Designing a minibinder for an Amborella FCP1 homology domain

The target, an FCP1 homology domain-containing protein from Amborella trichopoda: MEAPKSKFQTVSSYDCLLFDLDDTLYSPALGIAEDCRKNIDEFLMKKCGLVREKATKLRAELFLTYGSSLAGLRTLGYDVDADDYHSNVHGPLPYQVIKPDPKLRAVLQSITQRKLVFTNSDRAHAMKVLMRLNLEDCFEQIICFESLNPHISMSREVPVVLKPSKEAMQIAIKLAQADPHKTEVNSLHKYPD

The starting design, an 85-residue minibinder: MSEEEKIDKEAKKIAEELFPEFDKALKKVEENNTPETLDELFEAFLKMSRFIAELRKGSKNPELIAEIKEKFKSYFKKILKYAKK

Predicted complex (target, then binder):
Amino acid sequence: MEAPKSKFQTVSSYDCLLFDLDDTLYSPALGIAEDCRKNIDEFLMKKCGLVREKATKLRAELFLTYGSSLAGLRTLGYDVDADDYHSNVHGPLPYQVIKPDPKLRAVLQSITQRKLVFTNSDRAHAMKVLMRLNLEDCFEQIICFESLNPHISMSREVPVVLKPSKEAMQIAIKLAQADPHKTEVNSLHKYPD
Amino acid sequence: MSEEEKIDKEAKKIAEELFPEFDKALKKVEENNTPETLDELFEAFLKMSRFIAELRKGSKNPELIAEIKEKFKSYFKKILKYAKK
Repeated sequence: MEAPKSKFQTVSSYDCLLFDLDDTLYSPALGIAEDCRKNIDEFLMKKCGLVREKATKLRAELFLTYGSSLAGLRTLGYDVDADDYHSNVHGPLPYQVIKPDPKLRAVLQSITQRKLVFTNSDRAHAMKVLMRLNLEDCFEQIICFESLNPHISMSREVPVVLKPSKEAMQIAIKLAQADPHKTEVNSLHKYPD
Repeated sequence: MSEEEKIDKEAKKIAEELFPEFDKALKKVEENNTPETLDELFEAFLKMSRFIAELRKGSKNPELIAEIKEKFKSYFKKILKYAKK
């Protein structure tokens, strides 16, 4: 059943599903998150001059307190460029370990609702992950770091917007052109492997 | 007193406890920069970080937030100064 979309509103029940990317569309057992944490530690060591033990501790605290090391460093007034951060943290990841998942693809293809990716990660990373998984065509749109933070390069004082903040959710719903009461977030958890 | 004024008053009280704690740890590092004194300074800094995060969630006074943030940024620069070799 399809509901026509008007220029001012669209309403349907569970008509939009938002999917997390990392450790969700591929197994946490691949170790991508640990590789990411290692790269963040290296970034902090190189850019902030910290020894590894303190870099690890700072990374953990920034994640717990601010949602990411990037968000934390910017809040603390450290001059960090978002593109530089993402290229150092995600660029050297072993994307080759991520392989197509035909079972997951079949599940996603069986879902009739609109499917979007909603991730705190940058667009380049999200595109690489989806390409390695052979899932690019399963998702209508990628809502990513750049989607949530289109003006981040204008000033160091522009705060980073991340999931699960209310602002991030509101931006995602607006970009998806979805009814917030009929949009399901973290939808893969309803479809266990 | 309004709920906003109560929150801001409590925030200032907490800052009056945390800033001197950091300053004390900083003085120890300035006198003798060792792994132990630097660790104490780093831990005091992490306490301040958690406070700033809670302040941003609770306070609706942007001038107070900006004032405390600027002092906190100056402290981060001091941490980085002594952490480098």

The site is largely helical. It includes the target's nonpolar L50, L58 and L76, aromatic Y66 and Y78, and charged K54, K57, E61 and E157. The binder faces it with its second and third helices.

Every verdict on binding comes from a computed interface, so neither structures nor outcomes are measured. Each step is compared with the parent, the best design so far. Residues are the binder's unless marked as the target's.

1. What happens with A53G and K84Y? The pair outperforms the starting design in silico and becomes the parent. In helix 2, A53 rests against target T65, whereas G53 makes a backbone hydrogen bond to target Y66. Losing the methyl group may allow a closer approach, and S49 and I52 now reach target L76, although F76 loses it. In helix 3, Y84 meets target G49 as the lysine does. Neither substitution can be credited alone.

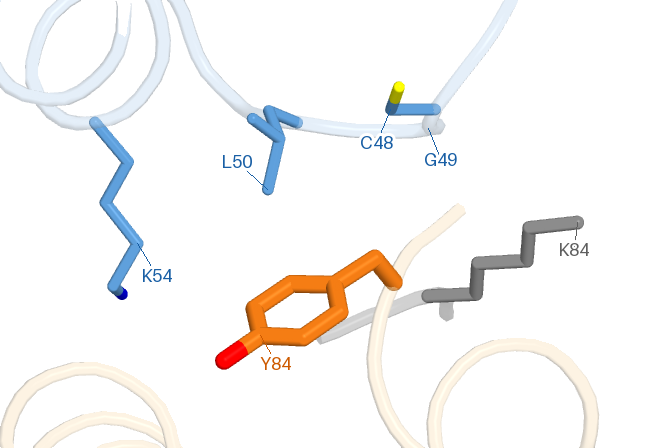
K84Y near target C48, G49, L50 and K54, with the old side chain gray, the new one orange and target residues blue. These views use one predicted model apiece and draw its polar contacts as dashes; the text goes by what most predictions agree on, which may be fewer bonds.

2. How does F42M fare? It scores far below the parent and is dropped. F42, in helix 2, nestles among target L50, K54, K57 and L58. With methionine, the binder cannot be placed reliably. Both side chains are hydrophobic, so this patch probably needs the broad, rigid shape of the phenyl ring as well.

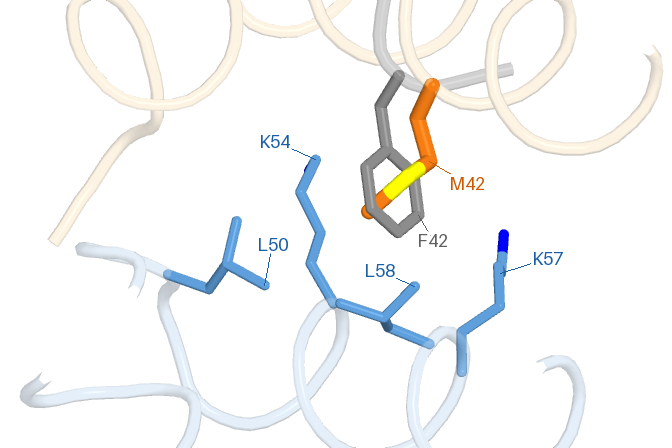
F42M with target L50, K54, K57 and L58.

3. What comes of L46F, S49G and K73L together? Predicted binding is much weaker, and the parent stays. In the parent, L46 lies against target K57 and E61, S49 touches target L76 and makes a backbone hydrogen bond to target Y66, and K73 meets target G77. The variant has no trustworthy binding position. Crowding at 46, a helix loosened by glycine or the lost charge at 73 could each contribute.

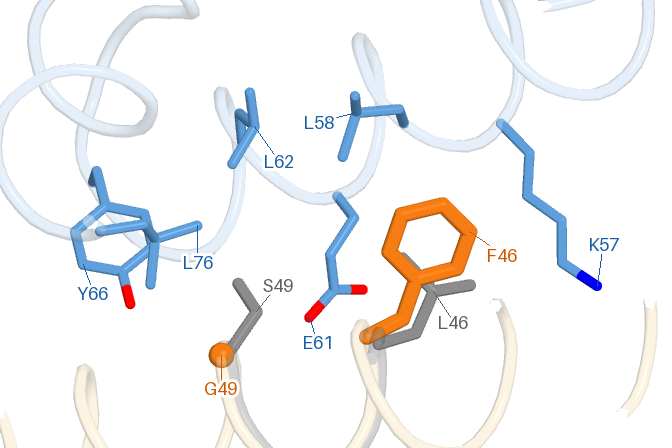
L46F and S49G, with the variant laid onto the parent's pose, near target K57, L58, E61, L62, Y66 and L76.

4. What does F42Y do? It underperforms in silico and is not kept. Tyrosine hydrogen-bonds to the backbone of target K54 and L58 and still leans on target K54, but loses phenylalanine's packing with target L50, K57 and L58. Accommodating the hydroxyl seems to cost more in nonpolar fit than the hydrogen bonds repay.

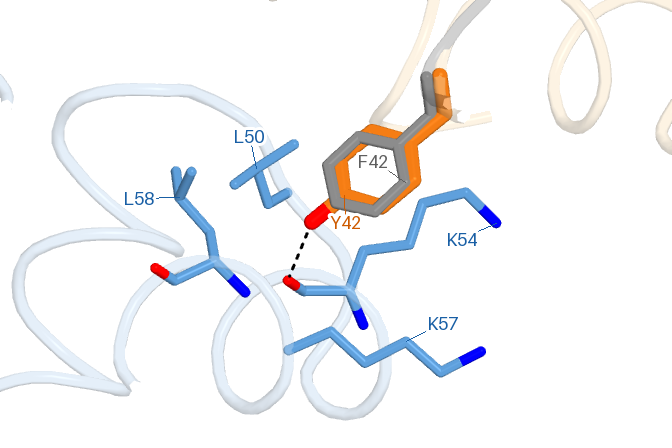
F42Y with target L50, K54, K57 and L58.

5. How do K73R, A83L and Y84K compare with the parent? They score above it and are carried forward. All lie in helix 3. R73 keeps lysine's contact with target G77 and adds hydrogen bonds to the backbone of target R74 and T75, plus a salt bridge with target E157. Arginine's branched, charged tip suits such a network, though it also approaches the like-charged target R156. L83 reaches target L50, where alanine has no steady contact, and the restored K84 touches target C48 as well as G49. Their separate contributions are unknown.

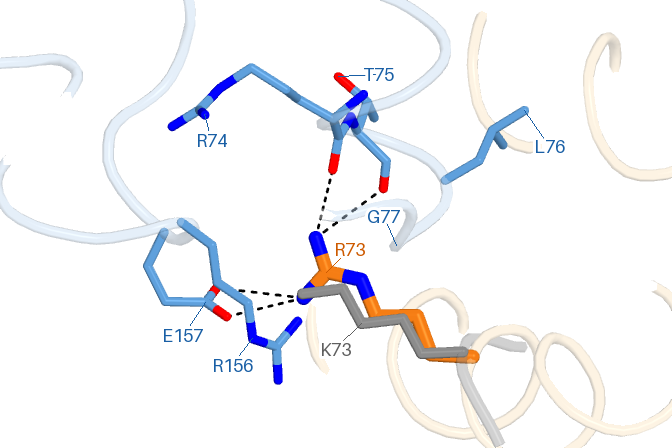
K73R with target R74, T75, L76, G77, R156 and E157.

6. What is the effect of R50E with K57R? The combination is predicted to be highly damaging and is discarded. R50, in helix 2, lies along target E61 and forms a salt bridge with it, while E50 hardly reaches it. Placing an acid opposite an acid is the likely problem, though it is not tested alone. R57 hydrogen-bonds to the backbone of target T65, which lysine only grazes, but this does not rescue the variant.

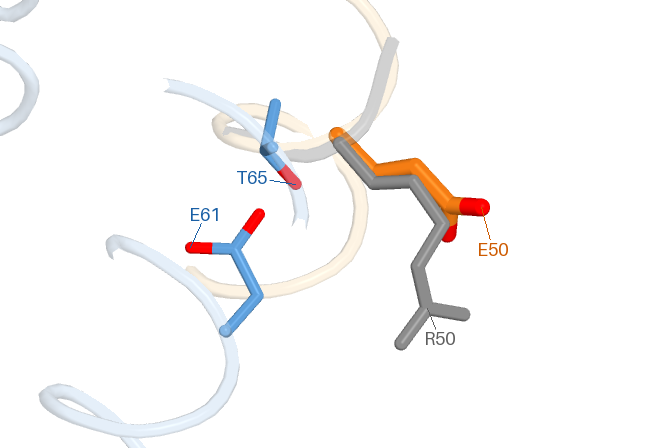
R50E with target E61 and T65.

7. Where do F42Y, K57M and F76W leave the design? It scores far below the parent, which stays. Y42 again trades nonpolar packing for hydrogen bonds to the target backbone. M57 loses lysine's faint contact with target L64 and T65, and W76 keeps target Y78 but lets go of target G77. Step 4 implicates the tyrosine, and the other two may add to the loss.

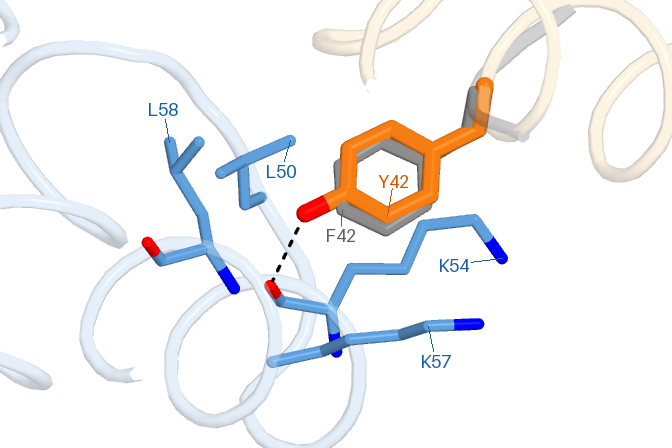
F42Y with target L50, K54, K57 and L58.

8. What follows from Y82L? It is predicted to be advantageous and joins the parent. Neither tyrosine nor leucine at this helix 3 position has a steady contact with the target. Elsewhere, F45 gains contact with target L76. A subtle adjustment of the binder's helices is possible, but the contacts do not establish the cause.

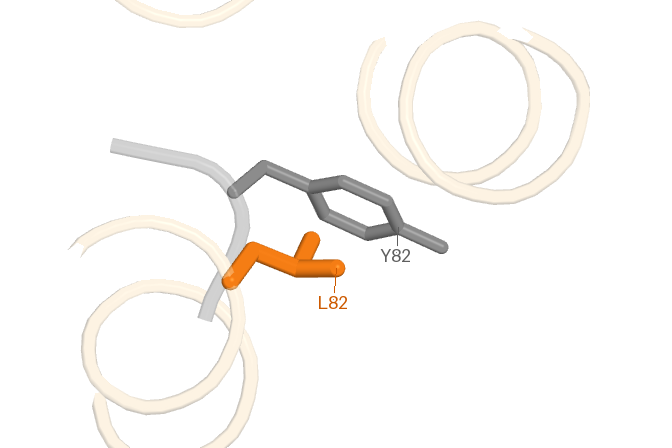
Y82L, with no target residue close enough to be drawn.

9. How does the design respond to E43D? Predicted binding is about the same, so E43 stays. The glutamate, in helix 2, forms a salt bridge with target K57 that the shorter aspartate does not hold here, while F76 gains contact with target L76. Either the bridge adds little or the new packing offsets its loss.

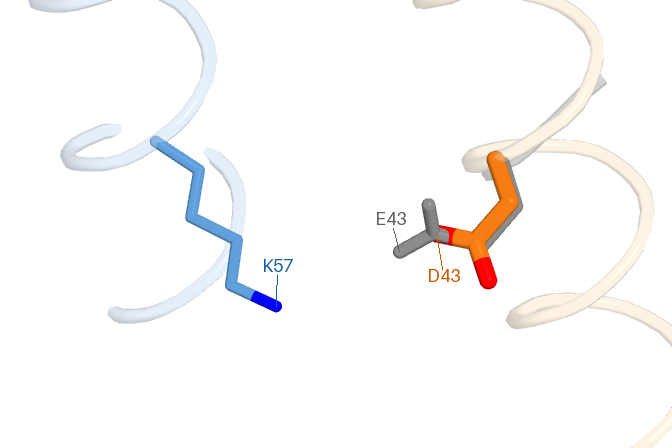
E43D with target K57.

10. What do I52L, E70K and F72A bring? Together they outperform the parent in silico and replace it. Their own contacts do not explain why: I52 and F72 both rest on target L76, whereas L52 only brushes it, A72 has no steady contact, and position 70 has none before or after. Elsewhere, L46 takes over target L58 from F42, K57 hydrogen-bonds to the backbone of target T65, and K69 leaves target T75 for a salt bridge with target E157. R73 also moves clear of target R156. The binder may simply sit better.

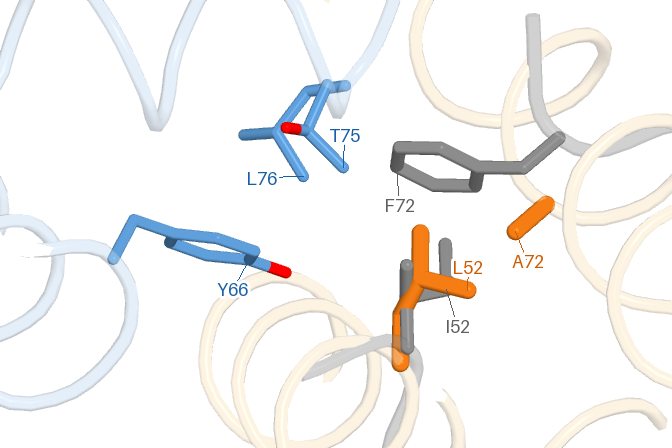
I52L and F72A with target Y66, T75 and L76.

11. What about I14K with E43D? The pair scores about level with the parent and is not adopted. Position 14, in helix 1, has no steady target contact with either side chain. D43 again gives up the salt bridge to target K57, supporting the idea that this bridge is dispensable.

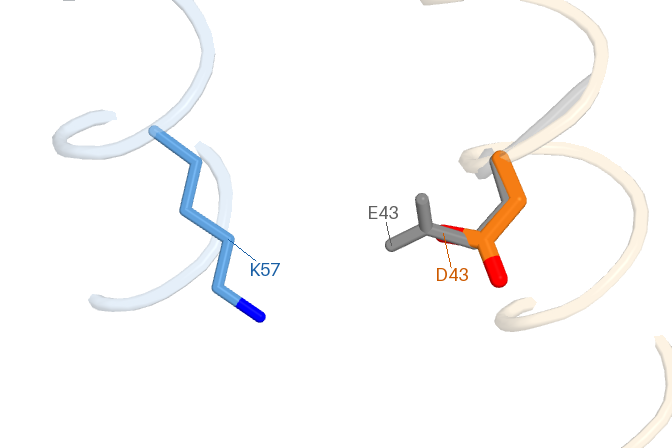
E43D with target K57.

12. How do E43D, M48Y and E67K perform? They are predicted to be tolerated, with no clear gain, and the parent remains. This time D43 keeps the salt bridge with target K57, while positions 48 and 67 have no steady target contact before or after. Target L58 exchanges F45 and L46 for F42 and F76, F42 loses target L50, and S49 gains a hydrogen bond to target Y66. These shifts appear to balance.

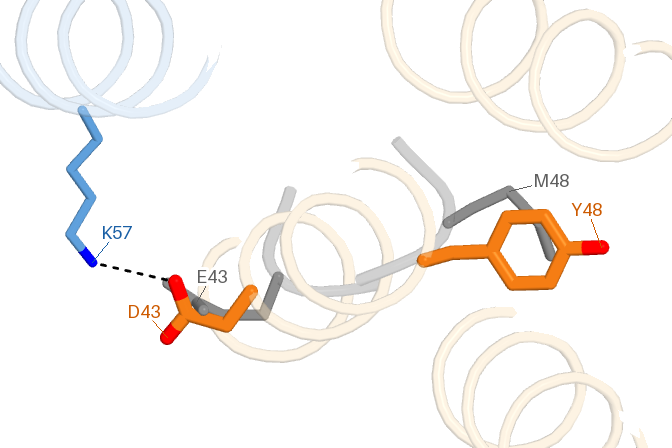
E43D and M48Y with target K57.

13. What does K69H do to the design? Predicted binding is far weaker, so the lysine is retained. K69, in helix 3, forms a salt bridge with target E157, but histidine, shorter and mostly uncharged, merely skims target T75. R73 also loses its hydrogen bond to the backbone of target R74, F76 its backbone hydrogen bond to target Y78, and L83 its contact with target G49. The lysine seems to help anchor the whole helix.

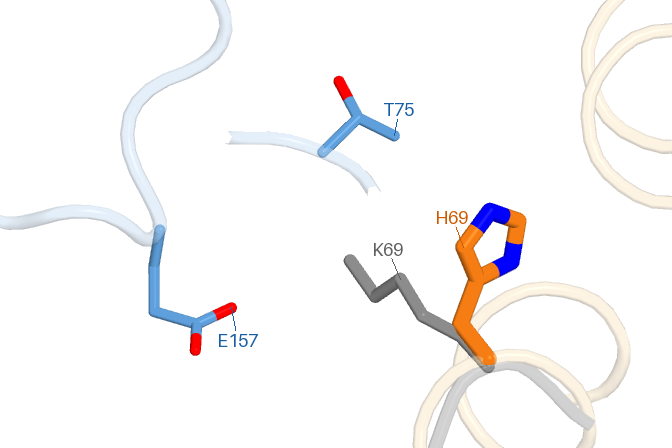
K69H with target T75 and E157.

14. What results from F42S, L80K and K84E? The variant underperforms badly in silico and is set aside. The binder shifts position. Small, polar S42 still touches target L50 and K54, but loses target K57 and hydrogen-bonds to the backbone of target G49 and V51. K80 swaps leucine's packing with target C48 and Y78 for a salt bridge and hydrogen bond to target D79, and E84 loses lysine's light contacts. The links from F45 to target L76 and S49 to target Y66 also disappear. The new polar bonds apparently cannot replace the hydrophobic anchors, though no single substitution is isolated.

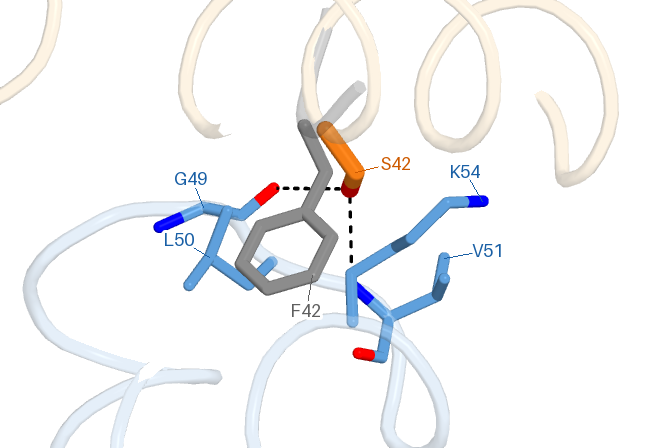
F42S, with the old binder laid onto the new pose, near target G49, L50, V51 and K54.

15. What is the outcome of D39W, K57Q and L83Y? Predicted binding is essentially unchanged, and the parent stands. W39 replaces a salt bridge to target K54 with packing along target E53, K54 and K57. Q57 preserves lysine's hydrogen bond to the backbone of target T65, and Y83 adds target L50 to leucine's contact with target G49. Meanwhile, E43 loses its salt bridge and F76 its hydrogen bond to target Y78. Added packing may offset the lost polar contacts.

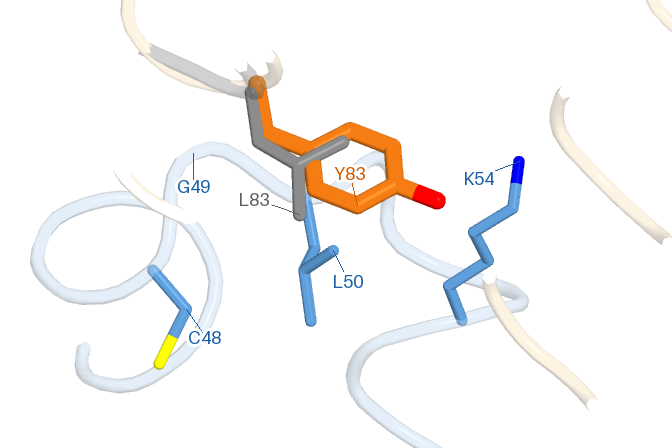
L83Y with target C48, G49, L50 and K54.

The best design is the one from step 10, carrying I52L, A53G, E70K, F72A, K73R, Y82L and A83L. Its interface is confidently modelled, and its predicted binding is far stronger than that of the starting design.

Its sequence: MSEEEKIDKEAKKIAEELFPEFDKALKKVEENNTPETLDELFEAFLKMSRFLGELRKGSKNPELIAEIKKKARSYFKKILKLLKK

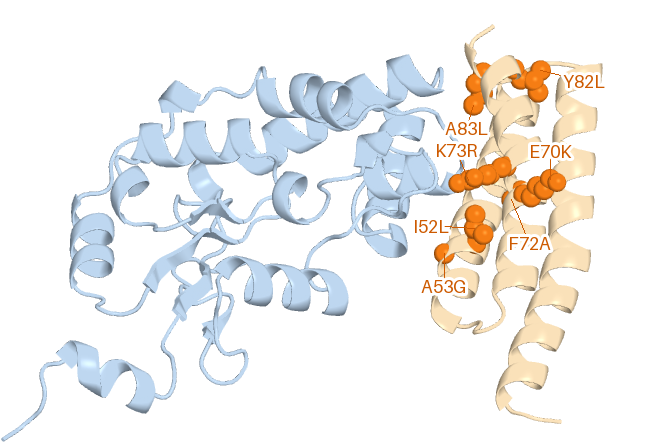
The final complex, with the target pale blue, the binder pale orange and side chains that differ from the start as orange spheres.

What does this target want from a binder? The predictions favor a nonpolar core, with phenylalanine at 42 among target L50, K54 and K57. F45, L46, F76 and L80 extend that core across target L58, L76, Y78 and C48. Near target Y66, the favored design has small residues, S49 and G53, making backbone hydrogen bonds.

Around the core, the predictions favor long, positive side chains facing the target's acids: R50 opposite target E61, and K69 and R73 opposite target E157. The evidence is most direct for K69, since the others change only in combinations. Position 43 accepts either acid, and 39, 57 and 83 appear to allow some variety.

The predictions argue against methionine or tyrosine at 42 and histidine at 69. Less directly, they also argue against an acid at 50 and against trading the hydrophobic residues at 42 and 80 for polar ones, even when new hydrogen bonds form.